# A Two-Helix Minibinder on GrpE

The starting design was a 63-residue minibinder with two helices lying against GrpE, the nucleotide exchange factor of DnaK, from Gammaproteobacteria. All structures and binding outcomes described here were computed predictions, not measurements.

Target sequence: MTGQPDRPQADNQDRPAADEPLPEDAGAESTPSADNGELGVLQAQADENWDKYLRAMAELDNVRKRSQRDVENARKYALEPFARELLNVRDSLEMGLATSAGAEPEPLRQGFEATLKQLATTMEQFGIEVLDPHGEPFDPQQHEAMAMQPSPDVEPGTVLTVYQKGYSLNGRLLRPARVVVSAAVDAD

Starting binder: MKSEIERIAEELAEEVEELFEIIEEIYESNGSDNPEEIIEAAEKLSEIAELISELIEIVEKKS

Predicted starting complex, target first:
Amino acid sequence: MTGQPDRPQADNQDRPAADEPLPEDAGAESTPSADNGELGVLQAQADENWDKYLRAMAELDNVRKRSQRDVENARKYALEPFARELLNVRDSLEMGLATSAGAEPEPLRQGFEATLKQLATTMEQFGIEVLDPHGEPFDPQQHEAMAMQPSPDVEPGTVLTVYQKGYSLNGRLLRPARVVVSAAVDAD
Amino acid sequence: MKSEIERIAEELAEEVEELFEIIEEIYESNGSDNPEEIIEAAEKLSEIAELISELIEIVEKKS
């Protein structure tokens, strides 16, 4: 049984039925070379396909690793401006507190108000929205009702208590506000 | 009066430090998908805003 040379493959699903008789003197003893050649060709195709598979898997892994790195870098880059703005808020707080003992009340109040506005602006730039809907109508898109409680003093469907604040980031709900909602009072 | 401002200032310092620790964890995780850390940061921001509002009220009461 003699192996046959490898054969390059591209669109090679068709059998080359038209090819060569390989007669040999050595063929009398060395074989039906055509039969051995076909086995050798199939083995070469299998090896070539395995190599292509391994290369494809390596390329997929490289793309995956690069994509993960690109996502990680984009997230880190977004955090630096946010942290820088928070440092500015901290510096403003430290300034106001350091001068509080000698400051007139109105300039001191204005300083703290400016700092609070700066913090609120920073939260908006980060895309954070706090969901604290006490006294607002229940919104099933943003709130999760943990319980309903009859309350004659408020319209049914009003948030009575916020157990846990909700949060959204860039319009995406991360966690709903968990609330108690008013129910209709039946016996009145 | 200074004691109230100092108490709030100390609490603010602690909350700000904890916020930066959370931000550093988010940064070191290389942006792994972990919304709990983002929620923690948002909670700290809300607490800081409440403490600043208390400072404003204290100053208003003295004016």

The binder's first helix followed a largely hydrophobic stripe from the target's Leu79 to Leu97. Its second ran from the strands bearing Tyr167 and Arg175 to the helix bearing Phe112. Throughout, residues numbered up to 63 are the binder's, and higher numbers are the target's. Each variant was built on and compared with the reference, the best design so far.

## The first helix and the strand contacts

The first variant combined L12V, F20I, D33L and A42V. Leu12 had rested on the target's Leu93, Phe20 on Leu86 and Leu87, and Ala42 on Ile128 and Tyr167, while Asp33 grazed Arg75. The result was a predicted loss. No reliable pose emerged, so no single replacement could be blamed.

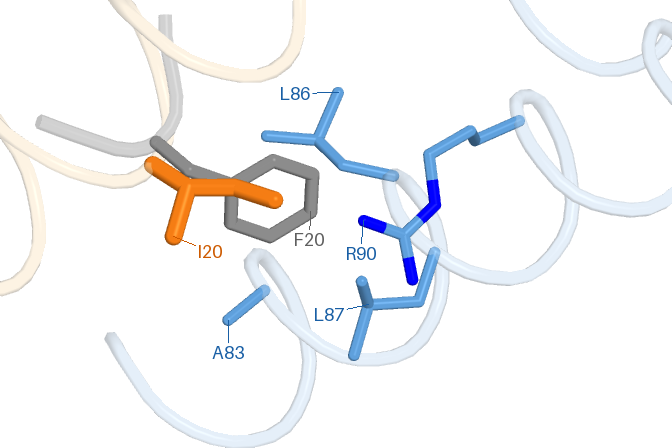
F20I near Ala83, Leu86, Leu87 and Arg90, with the old side chain gray, the new one orange and target residues blue. In every panel, a dashed line is a polar contact in that particular model; the text goes by what most predictions agree on, which may be fewer bonds.

N30D and I39V altered Asn30, which lay against Glu72 and Lys76, and Ile39, which lay against Leu174 and Arg175. The pair scored below the reference. Its placement was uncertain; either the added charge or the shorter side chain might have been responsible.

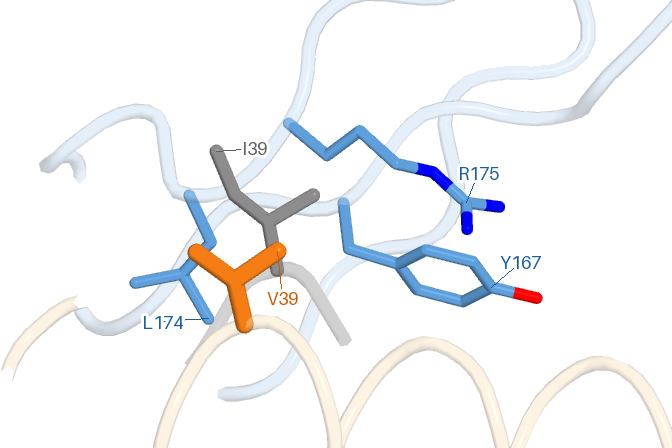
I39V beside the target's Tyr167, Leu174 and Arg175.

I39F alone put an aromatic ring at that same contact with Leu174 and Arg175. The predicted effect was negative. The binder found no dependable position, suggesting that this site accommodated a rigid ring poorly.

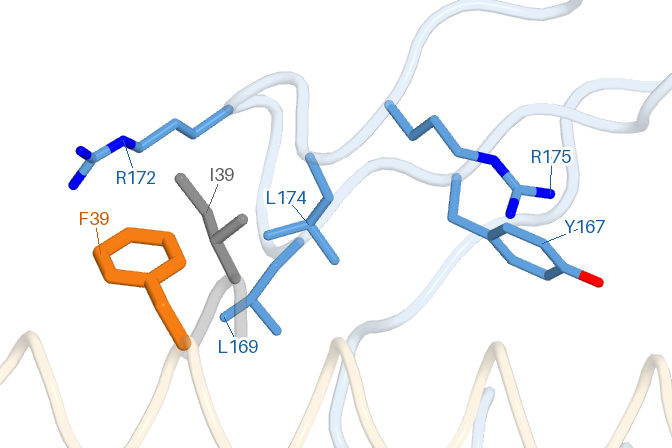
I39F among the target's Tyr167, Leu169, Arg172, Leu174 and Arg175.

E17D, I38A, S46D and A49K came together. Glu17 had no steady partner, Ile38 touched Leu169 and Leu174, Ser46 skimmed Met123, Val130, Lys165 and Tyr167, and Ala49 scarcely reached Leu116 and Leu119. The set gave a predicted gain and became the reference. Asp46 formed a salt bridge with Lys165 and met Val130 and Tyr167, while Lys49 lay on Leu116 and Leu119, presumably using its hydrocarbon stem. These contacts plausibly helped, since Asp17 remained unengaged and Ala38 only brushed Leu174.

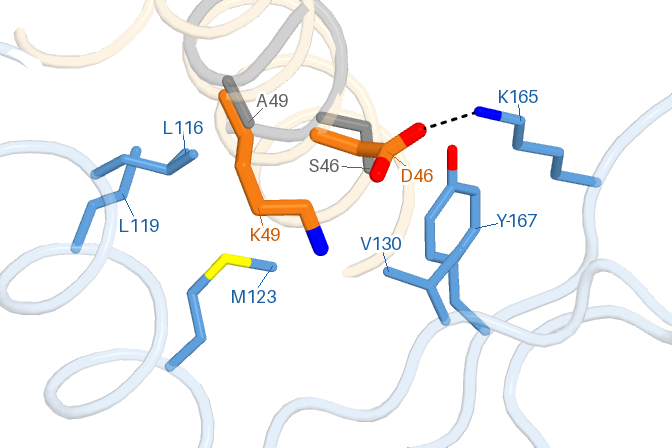
S46D and A49K with the target's Leu116, Leu119, Val130, Lys165 and Tyr167.

## The hydrophobic stripe and the second helix

The next variant carried I5L, E15K, F20L and I23L. Ile5 had grazed Leu97 and Ser100, Glu15 had no lasting contact, Phe20 covered Leu86 and Leu87, and Ile23 met Phe82. These replacements were expected to hurt. Leu20 and Leu23 both reached Ala83, but Leu20 lost Leu87 and the binder's Leu55 left Leu97, perhaps reflecting looser packing.

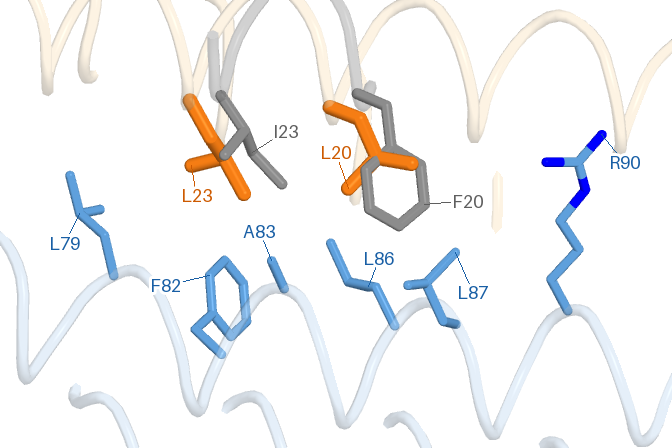
F20L and I23L near the target's Phe82, Ala83, Leu86 and Leu87.

F20V by itself removed the ring from Leu86 and Leu87. A large predicted loss followed, with no credible pose. Valine was probably too short to cover this hydrophobic patch, and its branching near the backbone also suits helices poorly.

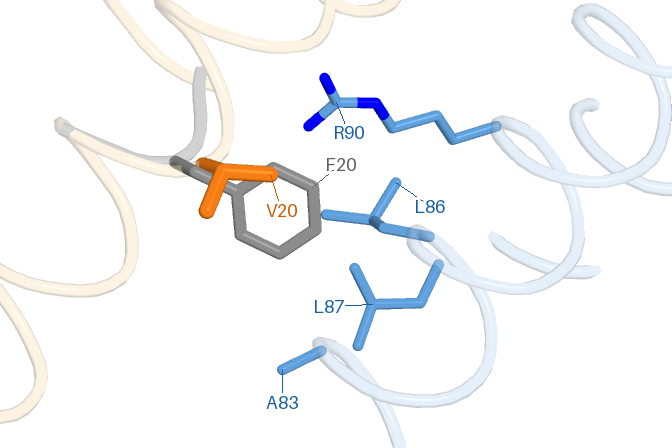
F20V facing the target's Ala83, Leu86, Leu87 and Arg90.

G31T, A38N, E50R and I52Y changed two light contacts, Gly31 with Arg75 and Ala38 with Leu174, along with Glu50's salt bridge to Lys165 and Ile52's packing on Leu93, Phe112 and Leu116. The variant scored far below the reference and could not be placed reliably. Repulsion between Arg50 and Lys165 and crowding by Tyr52 were both possible causes.

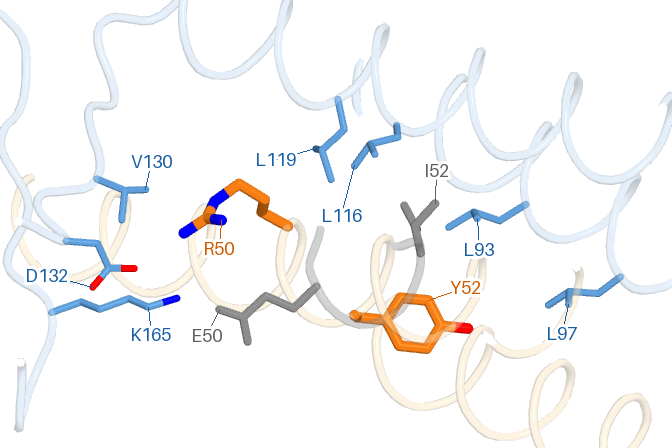
I52Y and E50R, overlaid on the earlier design's pose, near the target's Leu93, Leu116 and Lys165.

P35R and E60D lay at opposite ends of the second helix. Pro35 had brushed Leu174, and Glu60 had leaned on Arg109, close to the like-charged Glu113. The pair was predicted to be advantageous and was carried forward. Arg35 packed against Leu174 and hydrogen-bonded to its backbone, while Asp60 formed a salt bridge with Arg109. The shorter acid may also have eased repulsion from Glu113, although neither replacement was tested alone.

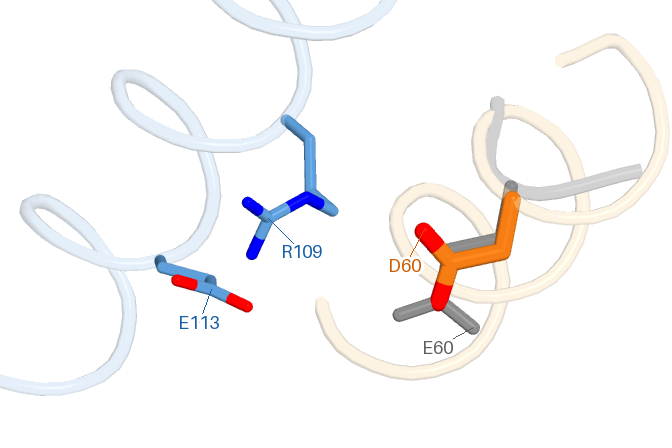
E60D beside the target's Arg109 and Glu113.

## The middle of the interface and its polar rim

V16W, R35Y, L45W and L55V were made together. Val16 had touched Arg90, Arg35 had bonded to Leu174, Leu45 had rested on Leu86 and Met123, and Leu55 on Phe112. The predicted effect was strongly negative. No convincing complex formed, possibly because the tryptophans overfilled spaces occupied by smaller side chains.

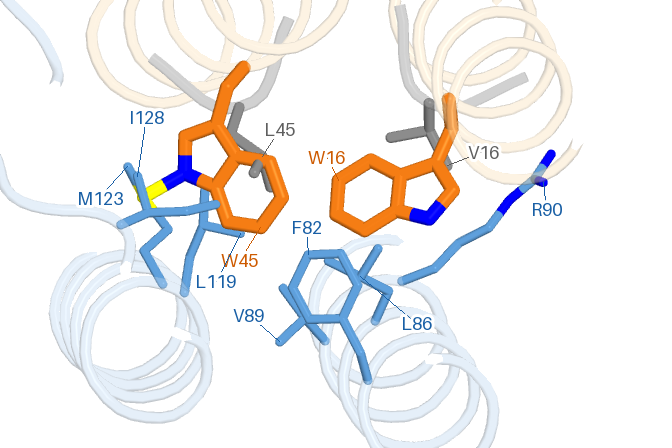
L45W and V16W among the target's Phe82, Leu86, Arg90 and Met123.

Another variant joined Y27L, I39L, L45A and D46E. Tyr27 had packed on Lys76 and Leu79 and hydrogen-bonded to Glu80; Ile39 met Leu174 and Arg175, Leu45 met Leu86 and Met123, and Asp46 paired with Lys165. The combination was predicted to be very damaging, leaving the pose unresolved. A cavity at Ala45 was one of several possible explanations.

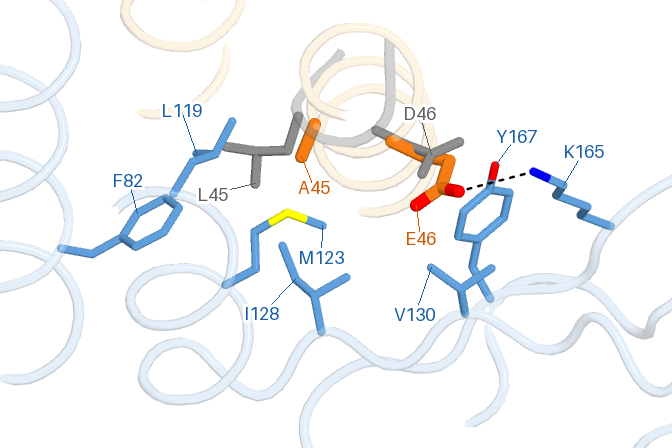
D46E and L45A near the target's Phe82, Met123, Val130, Lys165 and Tyr167.

E43A replaced a glutamate that lay on Tyr167 and formed a salt bridge with Arg175. It was predicted to be tolerated, scoring about level, and was not retained. Ala43 still touched Tyr167, so the bridge apparently contributed little, as is common for ion pairs exposed to water.

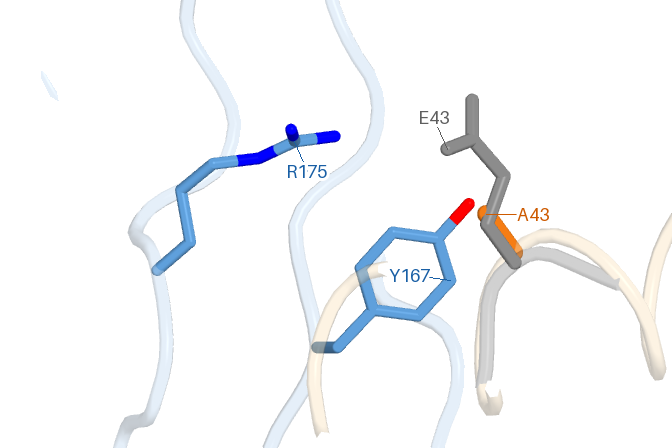
E43A with the target's Tyr167 and Arg175.

## Along the first helix

V16I and L19M modified Val16, against Arg90, and Leu19, against Leu86. Together they brought a large predicted loss. Without a trustworthy pose the cause remained unclear, though such conservative replacements hinted at a tight fit here.

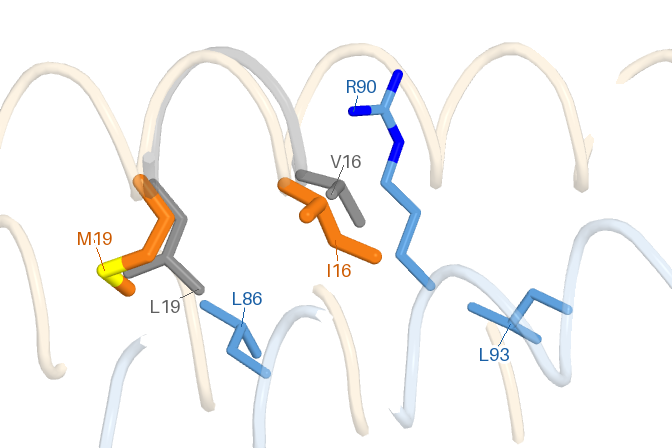
V16I and L19M near the target's Leu86, Arg90 and Leu93.

A9N and F20Y added polar groups where Ala9 touched Leu97 and Phe20 touched Leu86, Leu87 and Arg90. They were expected to hurt considerably. Asn9 stayed on Leu97, and Tyr20 hydrogen-bonded to the backbone of Ala83 and Leu87, but the binder's Leu45 lost Leu86. Burying polar groups may have cost more than the new bonds returned.

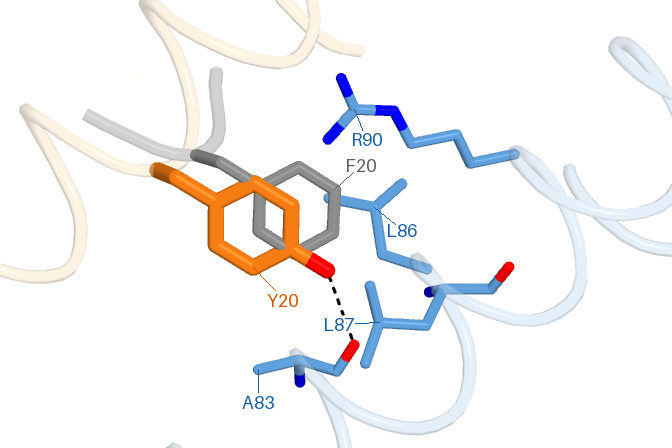
F20Y against the target's Ala83, Leu86, Leu87 and Arg90.

I26L exchanged the side chain on Leu79 for its isomer. The prediction was essentially unchanged, and the reference stood. Leu26 kept the contact, suggesting that either shape served; a distant new hydrogen bond from Arg35 to Leu173 brought no evident benefit.

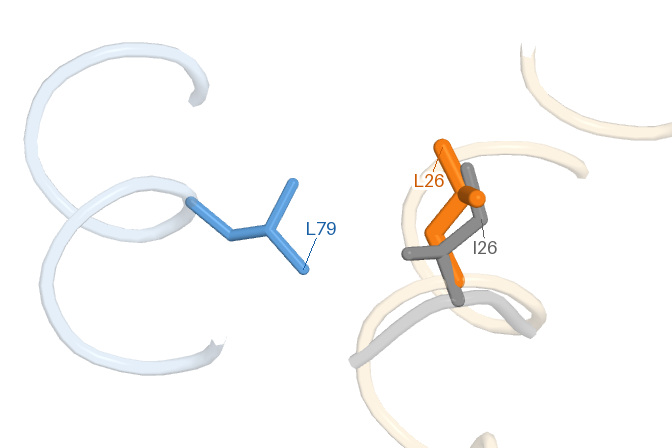
I26L beside the target's Leu79.

L19F and E43D enlarged Leu19, on Leu86, and shortened Glu43, on Tyr167 and Arg175. This variant scored far below the reference and had no settled pose. Because position 43 had tolerated alanine, the ring at 19 was the likelier cause, though it was not isolated.

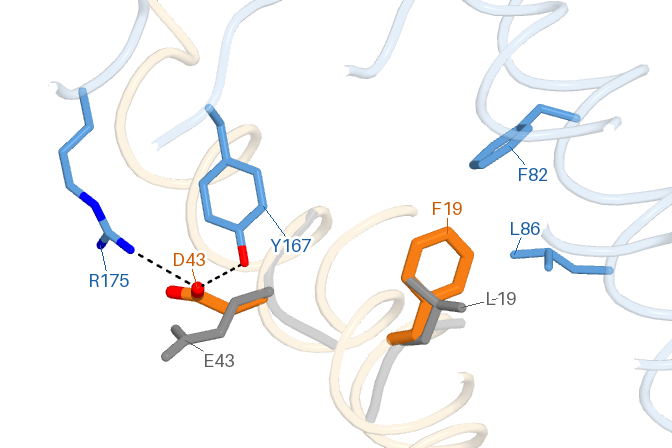
E43D and L19F with the target's Phe82, Leu86, Tyr167 and Arg175.

A13I enlarged an alanine that had no steady target contact. The predicted effect was positive, and this variant became the reference. Ile13 reached Arg90, Leu93 and Glu94, and the binder's Glu6 and Glu10 settled on Leu97, although Leu45 lost Leu86. Isoleucine probably filled unused space between the leucine and the stems of the charged residues.

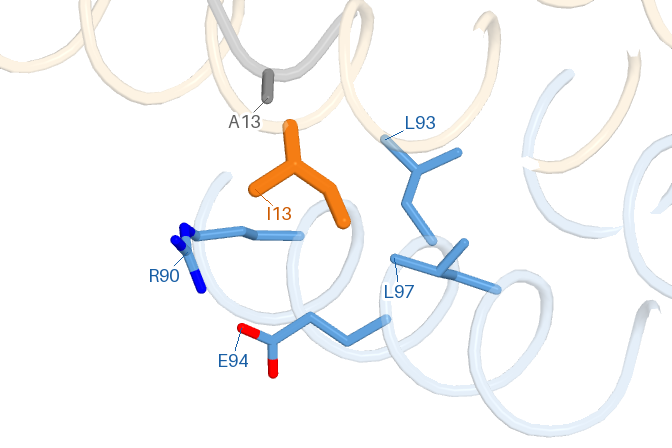
A13I among the target's Arg90, Leu93, Glu94 and Leu97.

E14R and F20L changed the unengaged Glu14 and Phe20, which now covered Ala83, Leu86 and Leu87. The pair scored about level and was not kept. Arg14 found no partner, while Leu20 preserved phenylalanine's contacts and Asp17 came against Arg90. In this setting, an aromatic ring seemed unnecessary at position 20.

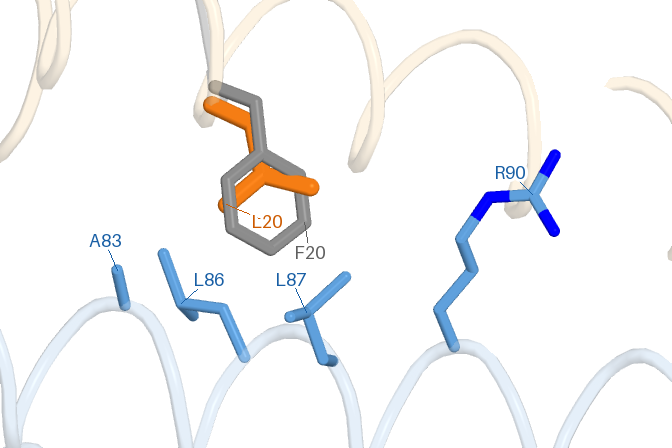
F20L facing the target's Ala83, Leu86, Leu87 and Arg90.

## The connecting loop and the Tyr167 surface

G31Y, A42L, E43D and L55T were combined. Gly31 had made a backbone hydrogen bond to Arg75, Ala42 and Glu43 had touched Tyr167, Glu43 also bridged to Arg175, and Leu55 had rested on Phe112. The outcome was a large predicted loss. Leu42 added Ile128, both it and Asp43 hydrogen-bonded to Tyr167, and the Arg175 bridge survived. However, Tyr31 lost Arg75, polar Thr55 lay on Phe112, and contacts with Phe82, Val130 and Leu174 disappeared elsewhere, which may have outweighed those additions.

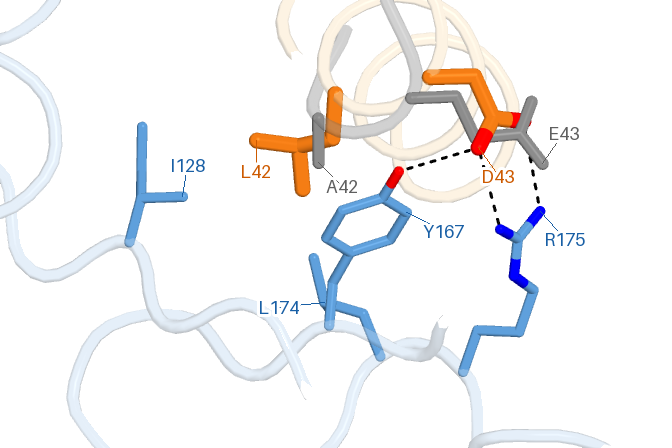
A42L and E43D near the target's Ile128, Tyr167, Leu174 and Arg175.

## What the GrpE surface favored

The best design carried A13I, E17D, P35R, I38A, S46D, A49K and E60D. It scored far above the start, with a confidently predicted interface in which Asp17 bridged to Arg90 and Arg35 bonded to the backbone of Leu173.

Final binder: MKSEIERIAEELIEEVDELFEIIEEIYESNGSDNREEAIEAAEKLDEIKELISELIEIVDKKS

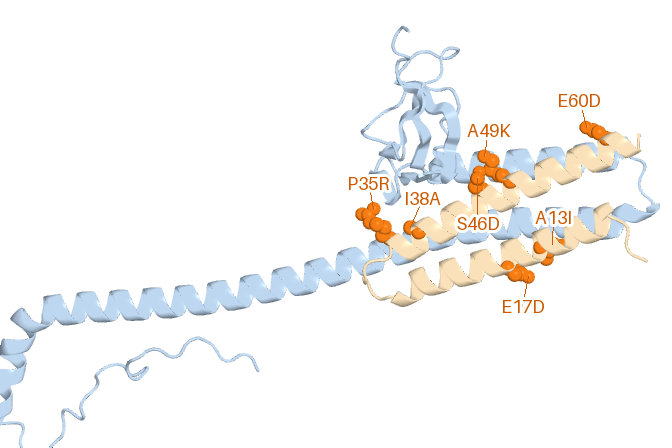
The final complex, with the target pale blue, the binder pale orange and side chains that differ from the start as orange spheres.

The predictions favored closely fitted hydrophobic side chains on the binder: isoleucine at 13 against the target's Leu93, phenylalanine or sometimes leucine at 20 over Leu86 and Leu87, isoleucine or leucine at 26, and isoleucine at 39 against Leu174. Val16, Leu19, Leu45, Ile52 and Leu55 also carried the modelled interface, and every combination altering them scored worse.

Around this core, the favored designs placed acids at 46 and 50 facing the target's Lys165 and at 60 facing Arg109, with long side chains at 35 and 49, although these were never tested singly. The salt bridge at 43 appeared dispensable. The predictions argued against valine at 20 and phenylalanine at 39 and, less directly, against added bulk at 16, 19, 45 or 52 and polar groups on the target's hydrophobic patches.